# Shaping an antibody interface against phosphoribosyl-AMP cyclohydrolase

The target, a bacterial phosphoribosyl-AMP cyclohydrolase: MSEEKKYTFATRDSKESVEQGGGFAPKFDEHGLIPAMAIDARTDEPLMLAYMNEESLKMTFEKGQAVYYSRSRKQLWHKGATSGEFQEIVEILTDCDQDALVLRVIQHGGGCCHTKRPTCFYRRVVAPKDGGQLRLKMRELAP

The starting binder, an antibody Fv with heavy-chain and light-chain variable domains: VH: EVQLVESGGGLIQPGGSLRLSCAASGLELKYYNMSWVRQAPGKGLEWVSVLNNILDPSYAGSVKGRFTISRDNSKNTLYLQMNSLRAEDTAVYYCARAYNYFTFAVWGQGTTVTVSS VL: DIQMTQSPSSLSASVGDRVTITCRASQSIGSWLNWYQQKPGKAPKLLIYAASNLQSGVPSRFSGSGSGTDFTLTISSLQPEDFATYYCQQDYSSDSTTFGPGTKVDIK

A model of the two together, with the target as the first chain:
Amino acid sequence: MSEEKKYTFATRDSKESVEQGGGFAPKFDEHGLIPAMAIDARTDEPLMLAYMNEESLKMTFEKGQAVYYSRSRKQLWHKGATSGEFQEIVEILTDCDQDALVLRVIQHGGGCCHTKRPTCFYRRVVAPKDGGQLRLKMRELAP
Amino acid sequence: EVQLVESGGGLIQPGGSLRLSCAASGLELKYYNMSWVRQAPGKGLEWVSVLNNILDPSYAGSVKGRFTISRDNSKNTLYLQMNSLRAEDTAVYYCARAYNYFTFAVWGQGTTVTVSS
Amino acid sequence: DIQMTQSPSSLSASVGDRVTITCRASQSIGSWLNWYQQKPGKAPKLLIYAASNLQSGVPSRFSGSGSGTDFTLTISSLQPEDFATYYCQQDYSSDSTTFGPGTKVDIK
Repeated sequence: MSEEKKYTFATRDSKESVEQGGGFAPKFDEHGLIPAMAIDARTDEPLMLAYMNEESLKMTFEKGQAVYYSRSRKQLWHKGATSGEFQEIVEILTDCDQDALVLRVIQHGGGCCHTKRPTCFYRRVVAPKDGGQLRLKMRELAP
Repeated sequence: EVQLVESGGGLIQPGGSLRLSCAASGLELKYYNMSWVRQAPGKGLEWVSVLNNILDPSYAGSVKGRFTISRDNSKNTLYLQMNSLRAEDTAVYYCARAYNYFTFAVWGQGTTVTVSS
Repeated sequence: DIQMTQSPSSLSASVGDRVTITCRASQSIGSWLNWYQQKPGKAPKLLIYAASNLQSGVPSRFSGSGSGTDFTLTISSLQPEDFATYYCQQDYSSDSTTFGPGTKVDIK
């Protein structure tokens, strides 16, 4: 093999081929993005939801680390490239119509969230017993 | 606490075969990219092979077709099957856990392979 | 393959000296450059990853710099335990890696 590989996606020929076939044919939305949920590979804790475009997804395979696309900055985002808090890829899963990704990762460092928490999913959504406004409560996170 | 312990080295004639083992403790191999790296006597480091989570295994050109990397997750052990051994394969063989594909953060102590008549 | 070279091949230094080792890649590798220390009879030890990130447990007297093709490892004040051989290594390619030939740091 050469020292650099180029990755390609399969075509989305039919519903049957996408749901039953062996080709990876990710469905990018109208903005060229696919949602990617990072979870901790060892604990299954959800870490963050981000997005990838075609380039960032291919770079994720090239680097073995999560590379996202920042919608707010309109550019590639190699998670942890500066801070050293990168996300090693253990497994990449897709759903039945290949329009979402789950990244099973080893998160380096203490924080994947800009709020300096180990997960961006640090609050539960709860409903009051008597109805009314839905609320948030802090999670007790494992050490 | 994390340890990688290589074994299976020894003296072998050219053309022979050996299987190296790397037993891991304090980490589960199934989560990590693992490599073999060798060092001939008095020489530098040479990468040999990698077993990846999301890519096919890769091999250095000097060993491609002769060596096979594999693992047994139930035994938490990495293997290197070495066939058609040559004198230039004489080296200390290390196994290593990588952060990415090749940032080798944890190393074993090595096992010595000597290929000689 | 991406070829890695190191300079010097060996050097002699005294305890307390500032030591600088350089590494050059045959093509741009961004910041995908690692440094390892190896003492005789021992396995290598990761010092620096991604050109400048200090591995956990490595003393702060070690630092790395550079990007593209030219990289430097610096030991700000050499200690007795730092006499060793130092290797650079590219982690740019996804299917292969190469090490530099090493730089031996000996006591003067």

The site combined a helix and adjoining loop (target Thr60 to Gln65), a loop and strand (target Phe86 to Ile92), a patch formed by target Ala41, Arg42 and Ile106, and the N-terminal stretch around target Tyr7. The heavy chain supplied most of the starting interface, including a salt bridge from its Arg97 to target Glu88. Residues are numbered sequentially along each chain, without an antibody numbering scheme.

Nothing here was measured: the complexes were predicted, and effects on binding were estimated from those models. Each step was built on the best design so far, called the template, and compared with it.

## The heavy-chain loops and their light-chain neighbors

Step 1 introduced heavy-chain p.Leu55Ile, which underperformed in silico. Leu55, in CDR-H2, had rested against target Tyr7, whereas isoleucine only grazed Tyr7 and Phe61. The two side chains are equally large, but isoleucine branches closer to the backbone, which may have kept it from settling against the ring. The starting design remained the template.

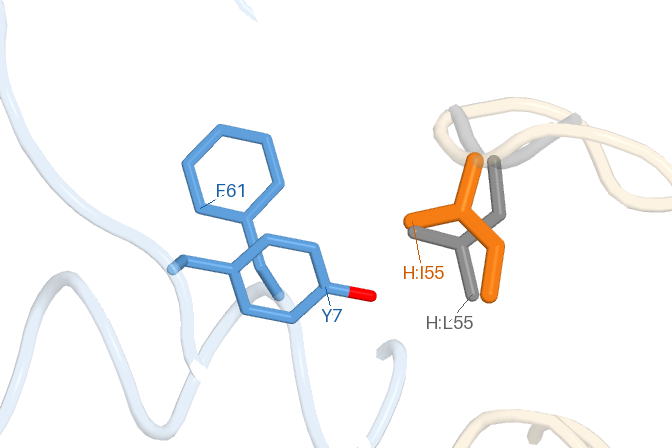
Heavy-chain p.Leu55Ile beside target Tyr7 and Phe61, with the old side chain in gray, the new one in orange and target residues in blue. Only one of the repeated predictions is pictured each time, with dashes for its possible hydrogen bonds; the text follows the consensus of the predictions, so the two can differ.

In step 2, heavy-chain p.Tyr31Thr brought a large predicted loss. This CDR-H1 tyrosine had lain across target Ala41, Arg42, Val90 and Ile106. With threonine, the antibody could no longer be placed reliably on the target. A short side chain presumably could not cover a patch that suited a broad ring, and the mutation was dropped.

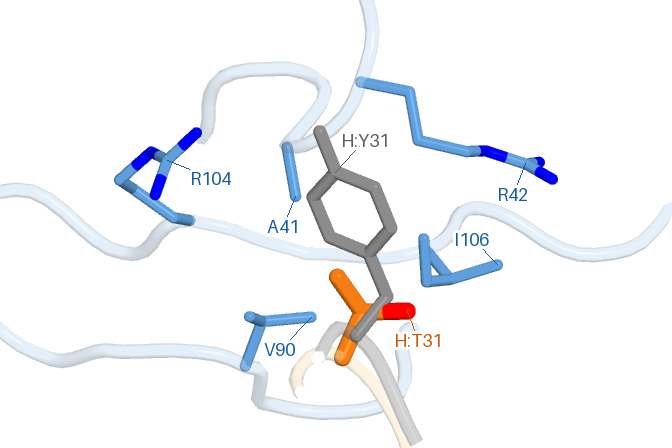
Heavy-chain p.Tyr31Thr, laid onto the earlier design's pose, with target Ala41, Arg42, Val90 and Ile106.

Step 3, heavy-chain p.Tyr99Ala, was strongly disfavored by the calculation. Tyr99 had extended from CDR-H3 to target Phe86 and His108, both ring-bearing residues. Alanine leaves only a methyl group, and the modelled binding mode became uncertain. The missing aromatic surface was a likely cause, and tyrosine stayed.

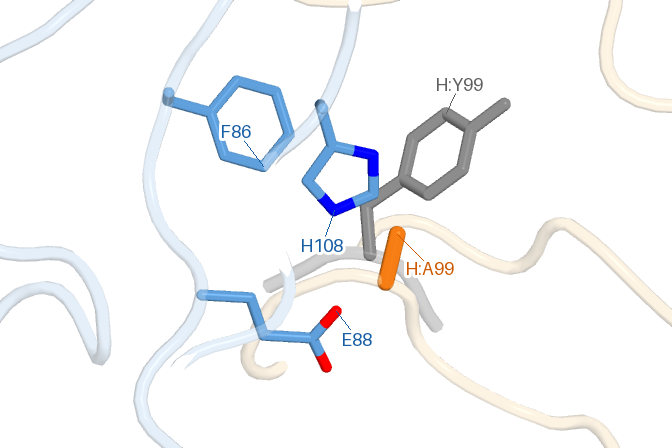
Heavy-chain p.Tyr99Ala with target Phe86, Glu88 and His108.

Step 4 combined heavy-chain p.Tyr31Glu + light-chain p.Ser96Ile, and the pair underperformed badly in silico. No dependable complex emerged. Glutamate might in principle pair with target Arg42, but it offers little to the nonpolar residues that Tyr31 had also covered. Ser96, in CDR-L3, had made no consistent target contact. The two effects could not be separated, and neither mutation was kept.

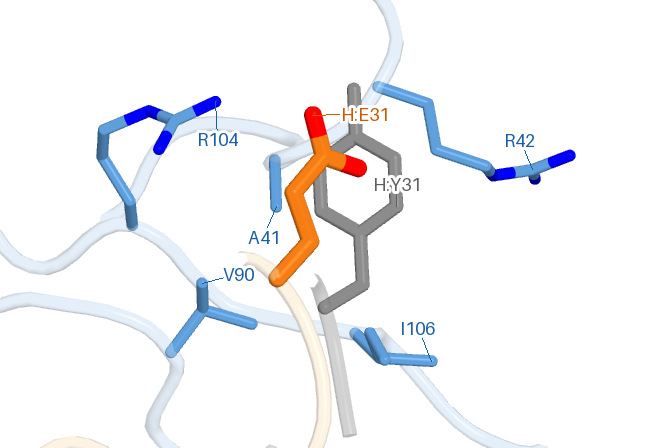
Heavy-chain p.Tyr31Glu with target Ala41, Arg42, Val90 and Ile106.

For heavy-chain p.Tyr31Ile, in step 5, the result was a steep predicted loss. Isoleucine is hydrophobic, like much of the patch around target Val90 and Ile106, yet the antibody's position was again unresolved. Taken with threonine and glutamate, this suggested that tyrosine's reach and flat shape mattered more than hydrophobicity alone. The template was unchanged.

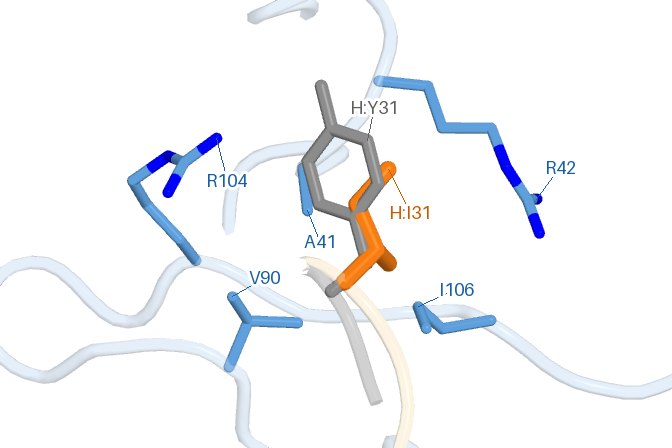
Heavy-chain p.Tyr31Ile with target Ala41, Arg42, Val90 and Ile106.

Step 6 paired heavy-chain p.Tyr32Leu + light-chain p.Ser94Arg, which the calculation heavily disfavored. Tyr32 had only brushed target Arg42 and Ile106, while Ser94 had sat against target Glu62. Arginine would seem a natural partner for that acid, but the variant yielded no trustworthy arrangement. Lost support within CDR-H1 or crowding at CDR-L3 could each have contributed. Both mutations were discarded.

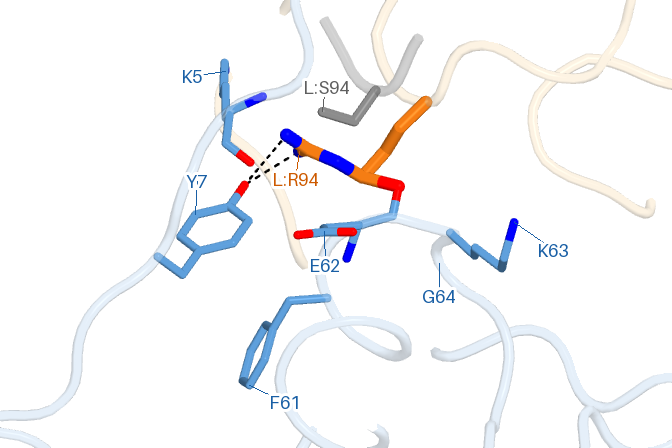
Light-chain p.Ser94Arg with target Lys5, Tyr7, Phe61, Glu62 and Lys63.

With heavy-chain p.Tyr99His, step 7 underperformed by a wide margin in silico. Histidine preserved a ring where tyrosine had met target Phe86 and His108, but the prediction did not settle on a credible complex. Its smaller, more polar ring was apparently a poor substitute, so Tyr99 was retained.

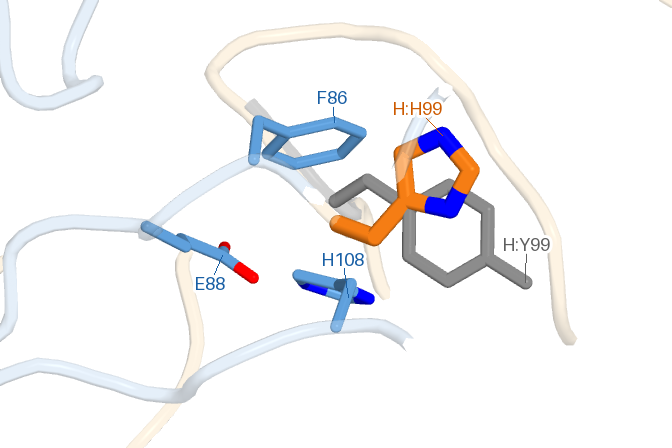
Heavy-chain p.Tyr99His with target Phe86, Glu88 and His108.

Step 8 made heavy-chain p.Ile54Val + light-chain p.Asp95Leu, for a large predicted loss. Ile54 had nestled against target Phe61 and Ile89, and Asp95 had touched target Glu3 and Lys5. Valine trimmed a nonpolar contact, while leucine put a greasy group among charged residues. Either could have explained why the docking became unreliable, and the starting design stayed in place.

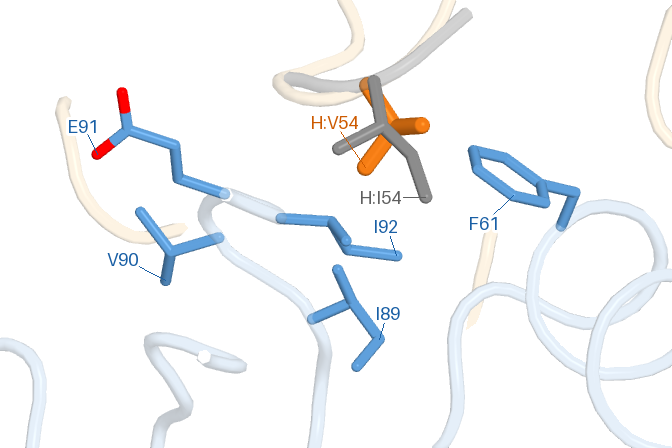
Heavy-chain p.Ile54Val with target Phe61, Ile89 and Val90.

## Around target Gln65, Phe86 and Glu88

In step 9, heavy-chain p.Asn100Ser outperformed the template in silico. Asn100, in CDR-H3, had leaned on target Gln65. Serine kept that contact and added a hydrogen bond from its backbone to target Glu88, which neighboring heavy-chain Tyr99 now touched as well. The smaller side chain probably let the loop sit closer to the target, putting its backbone to use. This variant became the template.

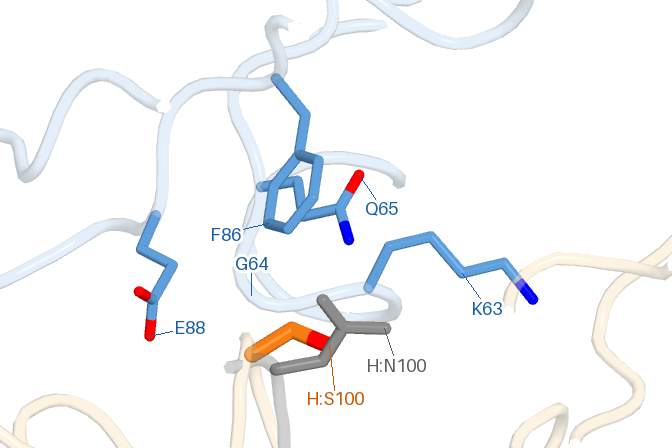
Heavy-chain p.Asn100Ser with target Lys63, Gly64, Gln65, Phe86 and Glu88.

Step 10, light-chain p.Tyr49Lys, was disfavored by the calculation. This framework position touched target Phe86 with either side chain, but the backbone hydrogen bond from heavy-chain Ser100 to target Glu88 disappeared. A flexible lysine may have braced the area less well than a rigid ring. The mutation was not carried forward.

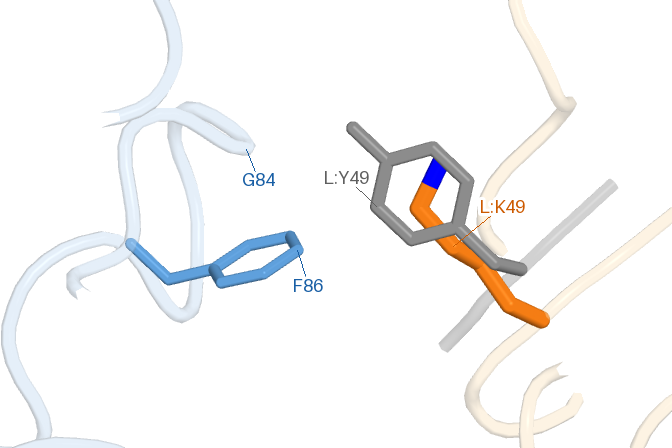
Light-chain p.Tyr49Lys with target Gly84 and Phe86.

Heavy-chain p.Asn53Leu, in step 11, gave a predicted gain. Both the old and the new CDR-H2 residue lay against target Val90, so the partner did not change. The chemistry plausibly did the work: valine's side chain cannot hydrogen-bond to an amide, but it makes a good nonpolar neighbor for leucine. Leu53 joined Ser100 in the template.

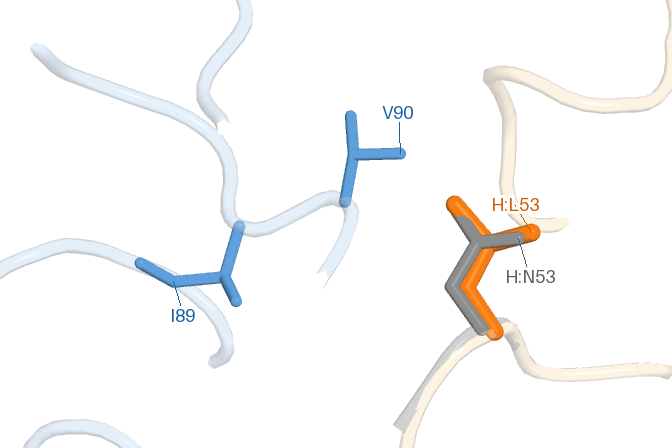
Heavy-chain p.Asn53Leu with target Ile89 and Val90.

Step 12 introduced heavy-chain p.Tyr99Leu and produced a predicted loss. Tyrosine had reached target Phe86, Glu88 and His108, whereas leucine reached only Phe86. Heavy-chain Ser100 also lost a hydrogen bond that it made to target Gln65 in this template, although heavy-chain Tyr31 regained contact with target Val90. As with alanine and histidine, the replacement seemed unable to span the same surface. The template kept its tyrosine.

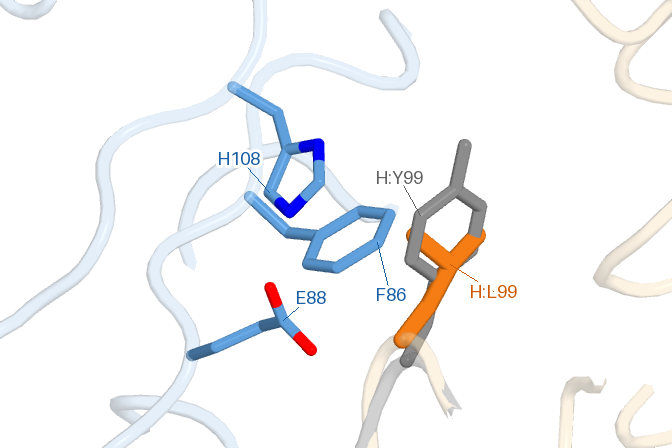
Heavy-chain p.Tyr99Leu with target Phe86, Glu88 and His108.

## The edge near target Tyr7

In step 13, light-chain p.Ser94Tyr performed about level with the template in silico. Serine had contacted only target Glu62. Tyrosine kept that contact, extended to target Lys5 and Tyr7, and hydrogen-bonded to the Lys5 backbone. Meanwhile, heavy-chain Ser100 lost its hydrogen bond to target Gln65. Additions at the rim may have been offset at the center, and the mutation was not adopted.

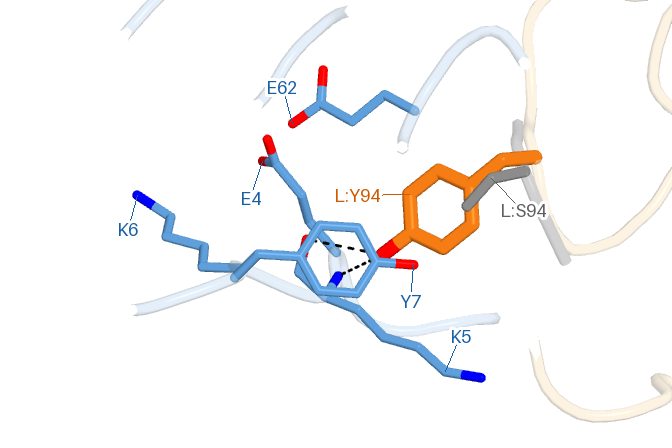
Light-chain p.Ser94Tyr with target Lys5, Tyr7 and Glu62.

Step 14 joined heavy-chain p.Asn52Ala + p.Leu55Ile, and the calculation favored the pair. Position 52 had no lasting target contact before or after. Ile55 again only skimmed target Tyr7 and Phe61, giving up leucine's fuller contact with Tyr7. Farther away, light-chain Tyr92 gained a backbone hydrogen bond to target Lys63.

The contacts at the mutated positions did not explain the result, though a shift in CDR-H2 could have reseated the antibody. Ile55 alone had underperformed on the starting design, and Ala52 was never tested alone, so the credit belonged to the pair in this background. Both entered the template.

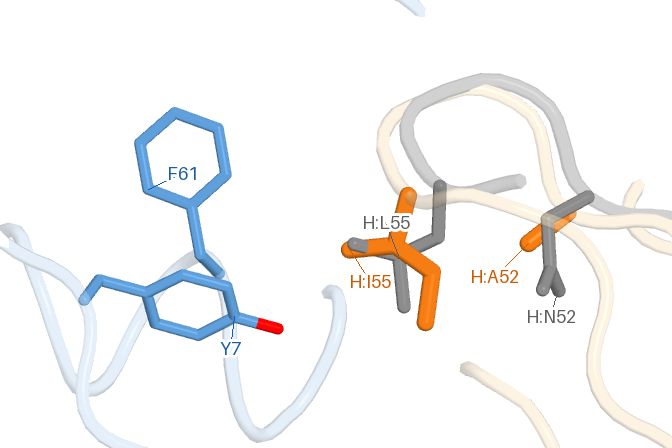
Heavy-chain p.Asn52Ala + p.Leu55Ile with target Tyr7 and Phe61.

Step 15 applied light-chain p.Ser94Tyr to this template, with essentially no predicted change. Tyrosine added target Tyr7 to serine's contact with Glu62, this time without the hydrogen bond to Lys5. Once more, covering extra surface at this edge brought no clear computed benefit, and serine stayed.

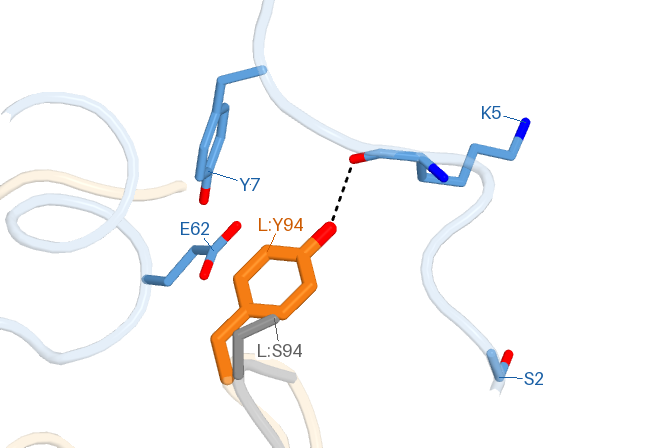
Light-chain p.Ser94Tyr with target Ser2, Lys5, Tyr7 and Glu62.

## The assembled interface

The best design overall came from step 14: VH: EVQLVESGGGLIQPGGSLRLSCAASGLELKYYNMSWVRQAPGKGLEWVSVLALIIDPSYAGSVKGRFTISRDNSKNTLYLQMNSLRAEDTAVYYCARAYSYFTFAVWGQGTTVTVSS VL: DIQMTQSPSSLSASVGDRVTITCRASQSIGSWLNWYQQKPGKAPKLLIYAASNLQSGVPSRFSGSGSGTDFTLTISSLQPEDFATYYCQQDYSSDSTTFGPGTKVDIK

It carried heavy-chain p.Asn52Ala + p.Asn53Leu + p.Leu55Ile + p.Asn100Ser and an unchanged light chain. It far outperformed the starting design in silico, although confidence in its predicted interface was only moderate.

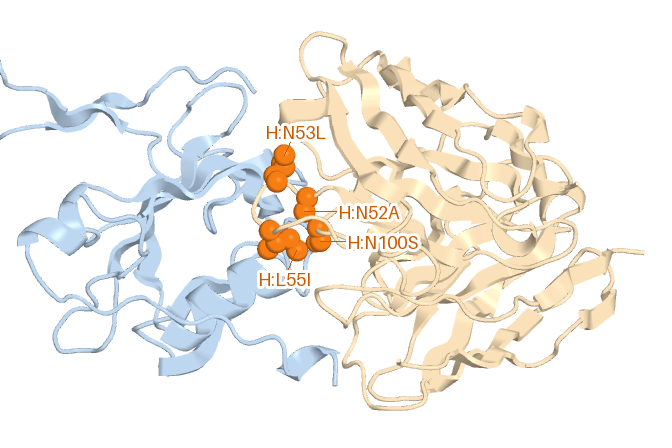
The whole final complex, with the target in pale blue, the binder in pale orange and side chains that differ from the start as orange spheres.

## What this target wants from a binder

The predictions favored tyrosines at heavy-chain 31, over target Ala41 and Arg42, and at heavy-chain 99, across target Phe86, Glu88 and His108. Light-chain Tyr49 was also preferred to lysine beside target Phe86. At heavy-chain 100 they favored a small serine, which in the final model hydrogen-bonded to target Gln65, Glu88 and the Lys63 backbone.

In CDR-H2, they favored nonpolar leucine at heavy-chain 53 against target Val90, next to Ile54 against target Phe61 and Ile89. Heavy-chain Ala52 and Ile55 were supported only as a pair.

Other contacts helped form the modelled interface but were never tested individually. Heavy-chain Arg97 paired with target Glu88, heavy-chain Tyr32 hydrogen-bonded to target Arg42, and heavy-chain Tyr101 lay along target Phe61 to Gly64. Light-chain Trp32 and Tyr92 both engaged target Lys63.

The calculations argued most clearly against replacing heavy-chain Tyr31 or Tyr99 with smaller side chains, even hydrophobic ones. They also gave no reason to enlarge light-chain Ser94. Overall, they favored broad rings on the main patches, nonpolar contact at target Val90, and a compact polar residue that preserved CDR-H3's hydrogen bonds.